Client: The target is a bacterial ferritin-like diiron domain-containing protein.

Target sequence: MLKENVKKQLIDGLNEDLAAELGTVIRCTYQAGKSFGLQGAELREILEKEVQDELRHASFLTDAIIDLGGEPTTAPQPFEKRDTLKAMLELDLKMETEGVENYKKHSQIADGLGDVELKVKLEEMAADEAGHAREIRRLLKGL

Starting minibinder sequence: RSVFERFVERFLEFFQRFLKENKGKDVSGDDFEEALEKEAAEATEEAADEADEDDLQDADDFWKQLGKALKDFVALLLRRPQ

The predicted pose of the binder on its target:
Amino acid sequence: MLKENVKKQLIDGLNEDLAAELGTVIRCTYQAGKSFGLQGAELREILEKEVQDELRHASFLTDAIIDLGGEPTTAPQPFEKRDTLKAMLELDLKMETEGVENYKKHSQIADGLGDVELKVKLEEMAADEAGHAREIRRLLKGL
Amino acid sequence: RSVFERFVERFLEFFQRFLKENKGKDVSGDDFEEALEKEAAEATEEAADEADEDDLQDADDFWKQLGKALKDFVALLLRRPQ
Repeated sequence: MLKENVKKQLIDGLNEDLAAELGTVIRCTYQAGKSFGLQGAELREILEKEVQDELRHASFLTDAIIDLGGEPTTAPQPFEKRDTLKAMLELDLKMETEGVENYKKHSQIADGLGDVELKVKLEEMAADEAGHAREIRRLLKGL
Repeated sequence: RSVFERFVERFLEFFQRFLKENKGKDVSGDDFEEALEKEAAEATEEAADEADEDDLQDADDFWKQLGKALKDFVALLLRRPQ
């Protein structure tokens, strides 16, 4: 496989990740706005903190895509609306878990290009997403 | 389809349009928020006959919170030379 083809594959993957980060910002903002009561206040605080992490990820991905010669996407990933706190958290857990898998996959592609810094950063972002997933599992357990 | 879902879709269309129209321009996050407020007011006016006041307030709150969250990212994205 030519290095240029692998670089194109990585750019496409990082753009999927960027779309997911932007989609998560919108999804979490929507969910925070729909959450009420004591559980809603707790969820809102957690989601606002996670939004800040997701924006840091989006900024890094934008720079990485440009550095690879790609065009960063501005189209957020769409999301399904859910009616209950539990269903919202189950969706969030699914999306965070997919994020972990995607960052791991894309770090392997970066490794194949010999880009050590990008590989390590993508693995750190996978770990961040795993931490978010763990927090969501703890919230679901308390329901 | 709820008015809230239509506002989310309209926000996504506005977001993409704003970035396309302002690519390579010296535009701030405050400029983005100002444009967002105008778009939100238009969307609210268009939905006024279809939605009650609480739904319109929820949609307006969503737009403002999202604008606040995204303004620094938008400013960063638009600073890039072409």

Consultant: All structures and outcomes here are computed, with each verdict resting on a predicted interface score rather than an assay.

Client: The first candidate puts D61Y into the binder's third helix. What does the aspartate touch, and what happens?

Consultant: The starting binder cannot be placed reliably on the target, so D61 has no contacts to report. With tyrosine, the modelled interface improves greatly, and this becomes the parent sequence. Y61 rests against target A32, G33 and R44 and hydrogen-bonds to E48. The small alanine and glycine probably leave room for a flat ring, while the hydroxyl suits an acid that would repel aspartate.

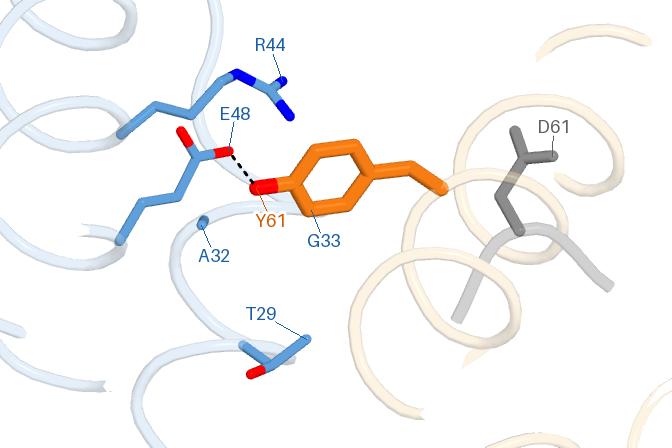
Binder D61Y with target T29, A32, G33, R44 and E48, showing the old side chain in gray, the new one in orange and target residues in blue. These views use one predicted model apiece and draw its polar contacts as dashes; the text follows the consensus of the predictions, so the two can differ.

Client: What about Q16D/K23H?

Consultant: Binder Q16, in the first helix, lies against target A75, and the loop residue K23 forms a salt bridge with target E71. The candidate is level by the score, so the parent sequence stays. Neither new residue keeps a stable contact, which suggests that the two original interactions contribute little.

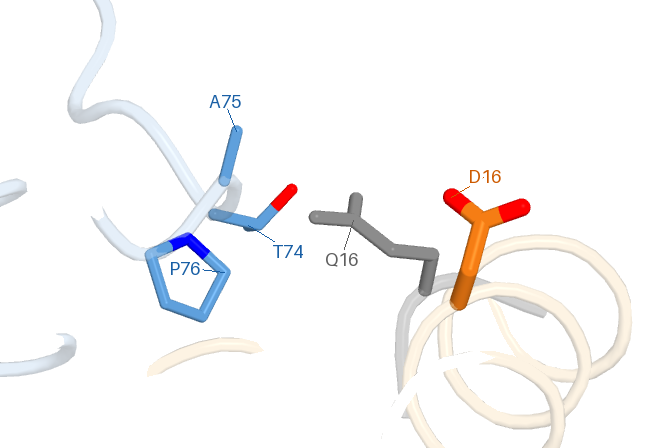
Binder Q16D with target T74, A75 and P76.

Client: How does L19I fare?

Consultant: L19, in the binder's first helix, touches target T74. The modelled interface is about as good as before, and the substitution is not kept. Isoleucine still meets T74. Binder L12 shifts from target I26 to P76, and binder F15 picks up target T74. Either of these similar hydrophobic side chains seems to serve.

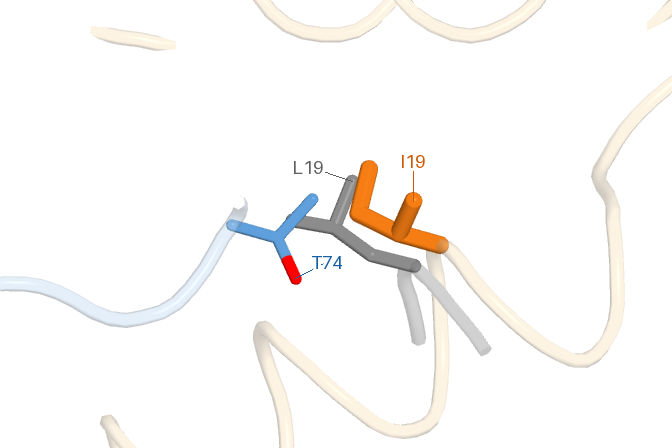
Binder L19I beside target T74.

Client: And D58F, in the third helix?

Consultant: Binder D58 only grazes target G33 and F36. This candidate is far superior by the score and becomes the parent sequence, now carrying D58F/D61Y. F58 settles against target Y30, G33 and K34. Elsewhere, binder V8, L12 and Y61 gain packing against target F79, P76 and E48, respectively. The ring likely covers the exposed glycine and the nonpolar parts of its neighbors, a surface poorly suited to a short, charged side chain.

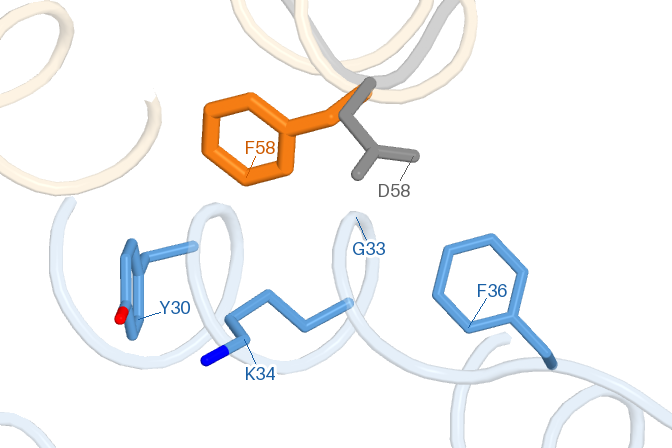
Binder D58F with target Y30, G33, K34 and F36.

Client: What does F62K do?

Consultant: F62, on the same binder helix, sits against target T29 and Y30. The lysine version is expected to be a much weaker binder and is set aside. It no longer has a dependable predicted position on the target, so its contacts cannot be read. Presumably, trading an aromatic ring for a charge is costly at a site that needs nonpolar packing.

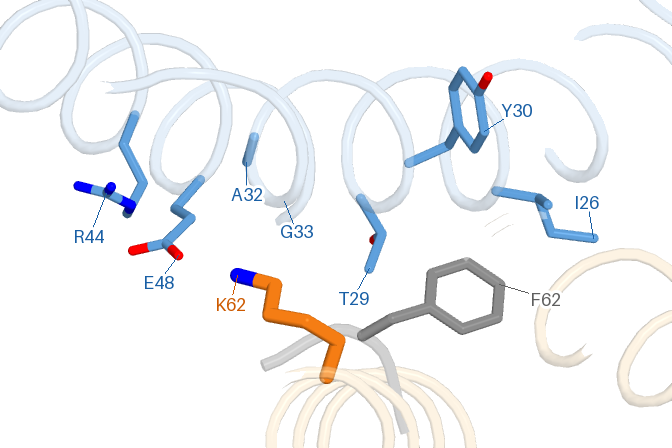
Binder F62K with target I26, T29, Y30, A32, G33, R44 and E48.

Client: What happens with Q82E, at the binder's C-terminus?

Consultant: Q82 makes only glancing contact with target E71. The result is essentially a tie, and the parent sequence stands. E82 has no persistent partner, and binder L77 loses its contact with target T74. The tail is probably too peripheral for this change in charge to matter.

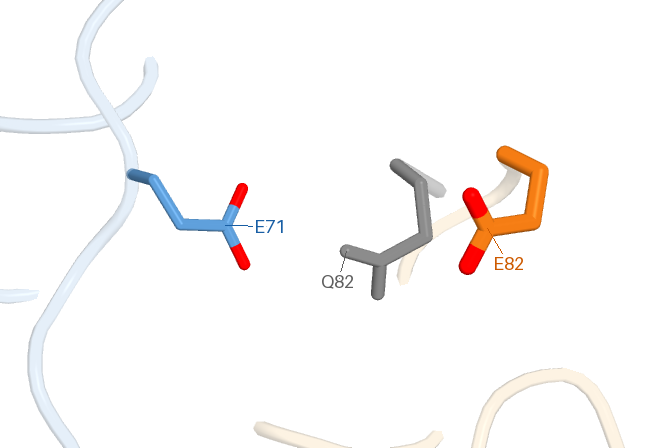
Binder Q82E with target E71.

Client: How about F62N?

Consultant: This again replaces the binder ring lying on target T29 and Y30. The modelled interface deteriorates sharply, so F62 stays. Asparagine just brushes target T29 and G33. Binder F58 loses target Y30, binder Y61 loses target A32, and binder Q16 loses its hydrogen bond to the backbone of target T74. A small polar residue apparently cannot fill the space or support the neighboring rings, even without a charge.

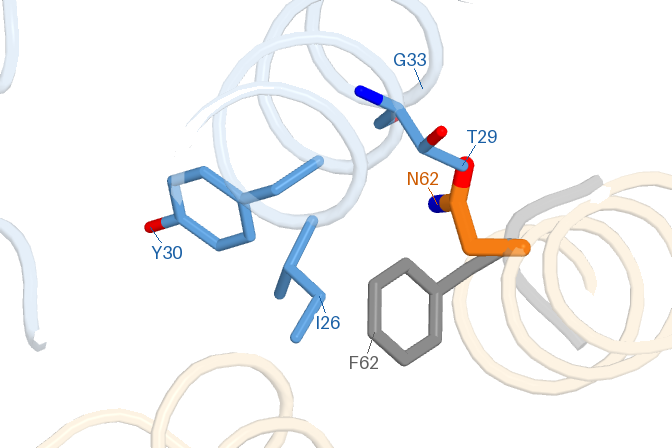
Binder F62N with target I26, T29, Y30 and G33.

Client: R80E reverses a charge in the binder's tail. What follows?

Consultant: R80 forms a salt bridge with target D63 and leans on I66. By the score, the candidate is neither superior nor inferior, and it is not carried forward. E80 keeps the I66 contact but puts a negative charge near D63. The contacts do not explain why that is tolerated, though a flexible, solvent-exposed tail might soften the repulsion.

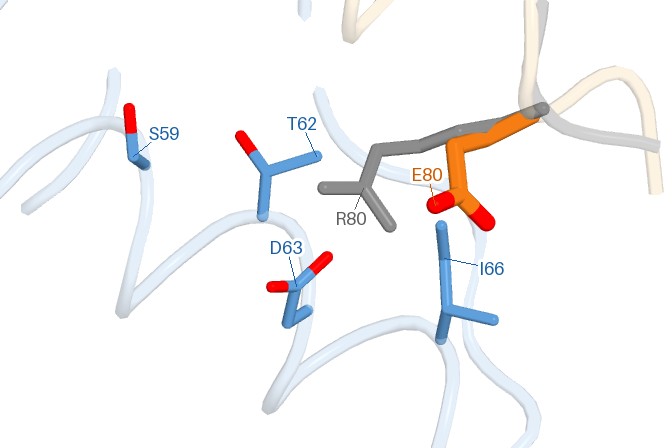
Binder R80E with target S59, T62, D63 and I66.

Client: And L66A?

Consultant: L66, midway along the binder's third helix, contacts target I26 and T29. The modelled interface holds steady, leaving the parent sequence as it is. Alanine scarcely reaches T29, but binder L12 and F62 now meet target I26. Binder V8, L12 and Y61 give up packing on target F79, P76 and E48, respectively. Neighbors may compensate by covering the surface that leucine vacates.

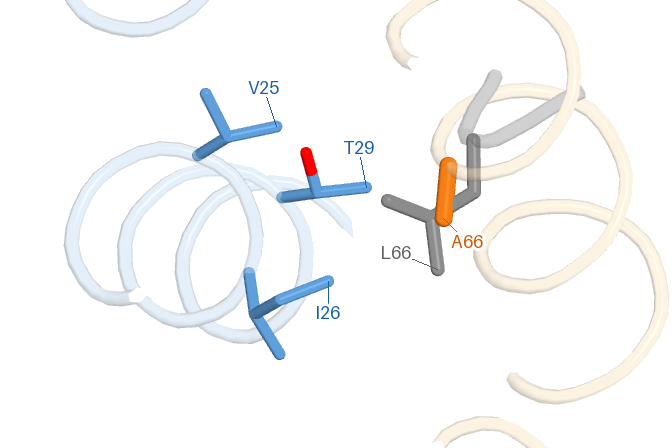
Binder L66A with target V25, I26 and T29.

Client: What is the verdict on F73L?

Consultant: Farther along that helix, binder F73 spans target L22, L55, A58 and S59. Predicted binding is about the same, and phenylalanine is retained. Of those partners, leucine keeps only A58. Other contacts rearrange: binder L76 gains target T62 and binder Y61 gains target T29, for example, while binder R80 loses its salt bridge to target D63. A smaller hydrophobic residue seems adequate, perhaps because these shifts offset one another.

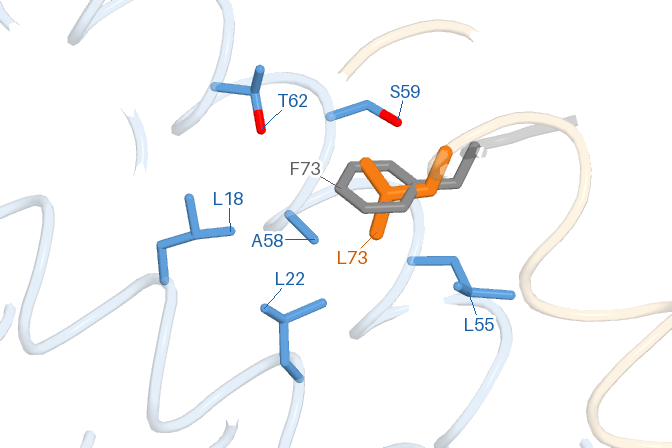
Binder F73L with target L18, L22, L55, A58, S59 and T62.

Client: How does F62W compare?

Consultant: The binder's phenylalanine against target T29 and Y30 gives way to a larger aromatic. The candidate is far inferior by the score and is dropped. Tryptophan keeps both partners and adds target I26, but the binder's first helix loses contacts: F4 with target K34, E5 with target K81, and V8 with target Y30. The extra bulk may push that helix away. Taken with lysine and asparagine, this suggests that the site needs both the nonpolar character and the size of phenylalanine.

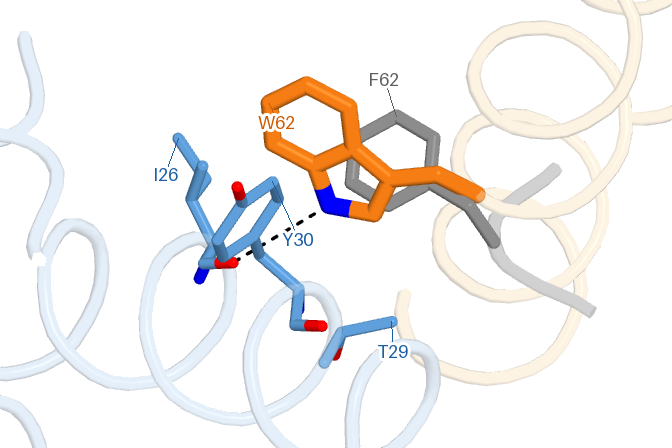
Binder F62W with target I26, T29 and Y30.

Client: What comes of F11V/A69R?

Consultant: F11, in the binder's first helix, rests on target I26, while A69, in the third, lightly touches target V51, Q52 and L55. The pair is expected to give a weaker binder, so neither substitution is kept. V11 has no lasting contact. R69 hydrogen-bonds to target T29, lies against V51 and forms a salt bridge with E48, while binder Y61 loses both its hydrogen bond and its packing with that glutamate. Arginine may be competing with tyrosine, or the missing F11 ring may be responsible; the two effects cannot be separated here.

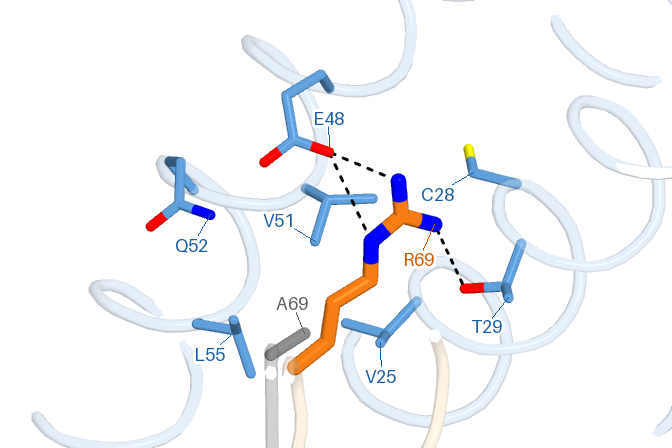
Binder A69R with target V25, C28, T29, E48, V51, Q52 and L55.

Client: And the pair F4A/L76H?

Consultant: F4, near the binder's N-terminus, contacts target Y30 and K34, and L76, late in the third helix, contacts target S59. The modelled interface improves, and both substitutions join the parent sequence. A4 only skims its former partners, while H76 keeps S59 and adds a hydrogen bond to target D63. Binder Q16, Q57 and R80 gain packing on target T74, F36 and D63, respectively, though binder L77 leaves T74. Histidine plausibly suits this polar patch better than leucine, and alanine might ease crowding near binder F58, but neither can be credited alone.

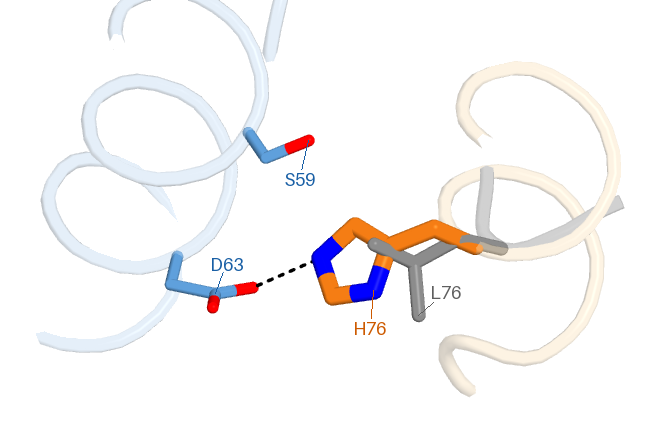
Binder L76H with target S59 and D63.

Client: From there, what does H76Y do?

Consultant: Binder H76 lies on target S59 and hydrogen-bonds to D63. The two versions are comparable by the score, so histidine remains. Tyrosine preserves both interactions, adds a hydrogen bond to the S59 backbone and reaches target T62. Meanwhile, binder R80 loses its packing on target D63 and its salt bridge to D67, and binder Q16 loses packing on target T74. The local gains may be canceled by those losses.

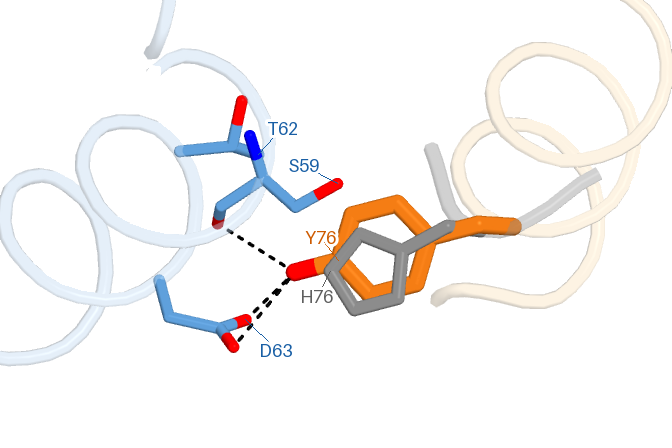
Binder H76Y with target S59, T62 and D63.

Client: What about E5D?

Consultant: E5, in the binder's first helix, lies alongside target K81. Expected binding hardly moves, and the parent sequence is unchanged. Aspartate still meets K81 and adds a hydrogen bond to target Y30, while binder V8 loses touch with K81. Either acid appears to fit at this edge of the interface.

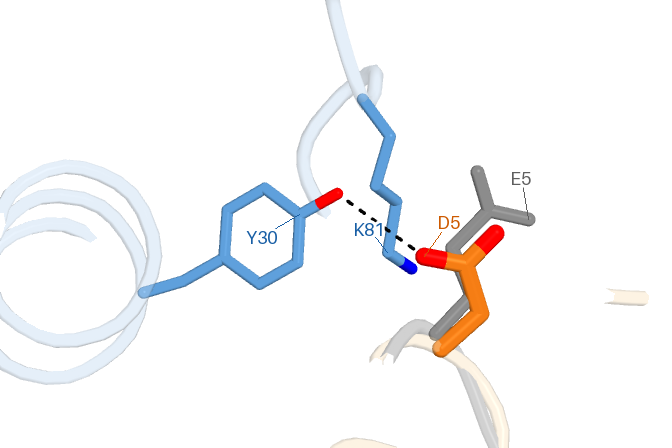
Binder E5D with target Y30 and K81.

Client: How does L19I behave in the current parent sequence?

Consultant: Binder L19 still rests on target T74. The modelled interface shows no real change, and leucine stays. Isoleucine makes the same contact, this time with no shifts elsewhere, so the branching of this side chain seems unimportant in both backgrounds.

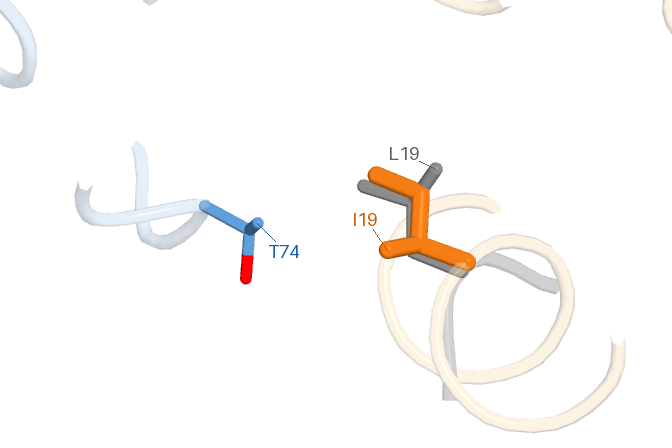
Binder L19I next to target T74.

Client: Which design is best overall?

Consultant: The one carrying F4A/D58F/D61Y/L76H, which has a confidently modelled interface and is predicted to be a far stronger binder than the start.

Its sequence: RSVAERFVERFLEFFQRFLKENKGKDVSGDDFEEALEKEAAEATEEAADEADEDDLQFADYFWKQLGKALKDFVAHLLRRPQ

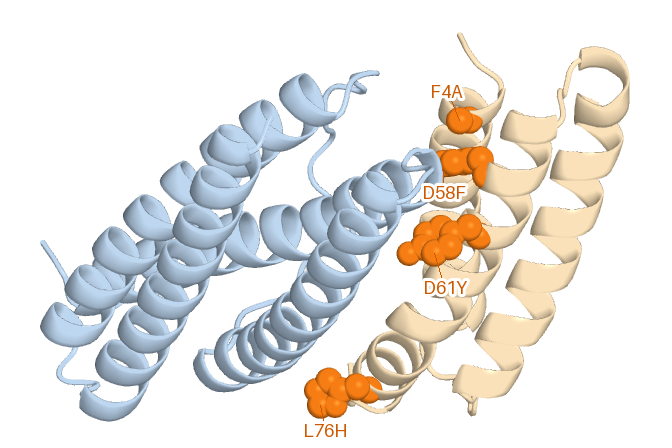
The whole final complex, with the target in pale blue, the binder in pale orange and side chains that differ from the start as orange spheres.

Client: So what does this target want from a binder?

Consultant: The predictions favor an aromatic cluster on the binder's third helix, covering the target from T29 to K34. That means phenylalanine at 58 over target G33, tyrosine at 61 within hydrogen-bonding reach of target E48, and phenylalanine at 62 against target T29 and Y30.

Around that core, hydrophobic binder residues V8, F11, L12 and F15 cover target I26, Y30, P76 and F79, while binder L66, L70 and F73 extend the packing along the target's helices. Binder positions 66 and 73 each tolerate a smaller nonpolar residue. Near target S59 and D63, histidine or tyrosine at binder position 76 does well, at least alongside alanine at 4.

The predictions argue against aspartate at binder positions 58 and 61, against a charged, small polar or bulkier residue at 62, and against F11V/A69R. The peripheral charge changes matter little, and an added contact is no guarantee of a better modelled interface when it displaces others.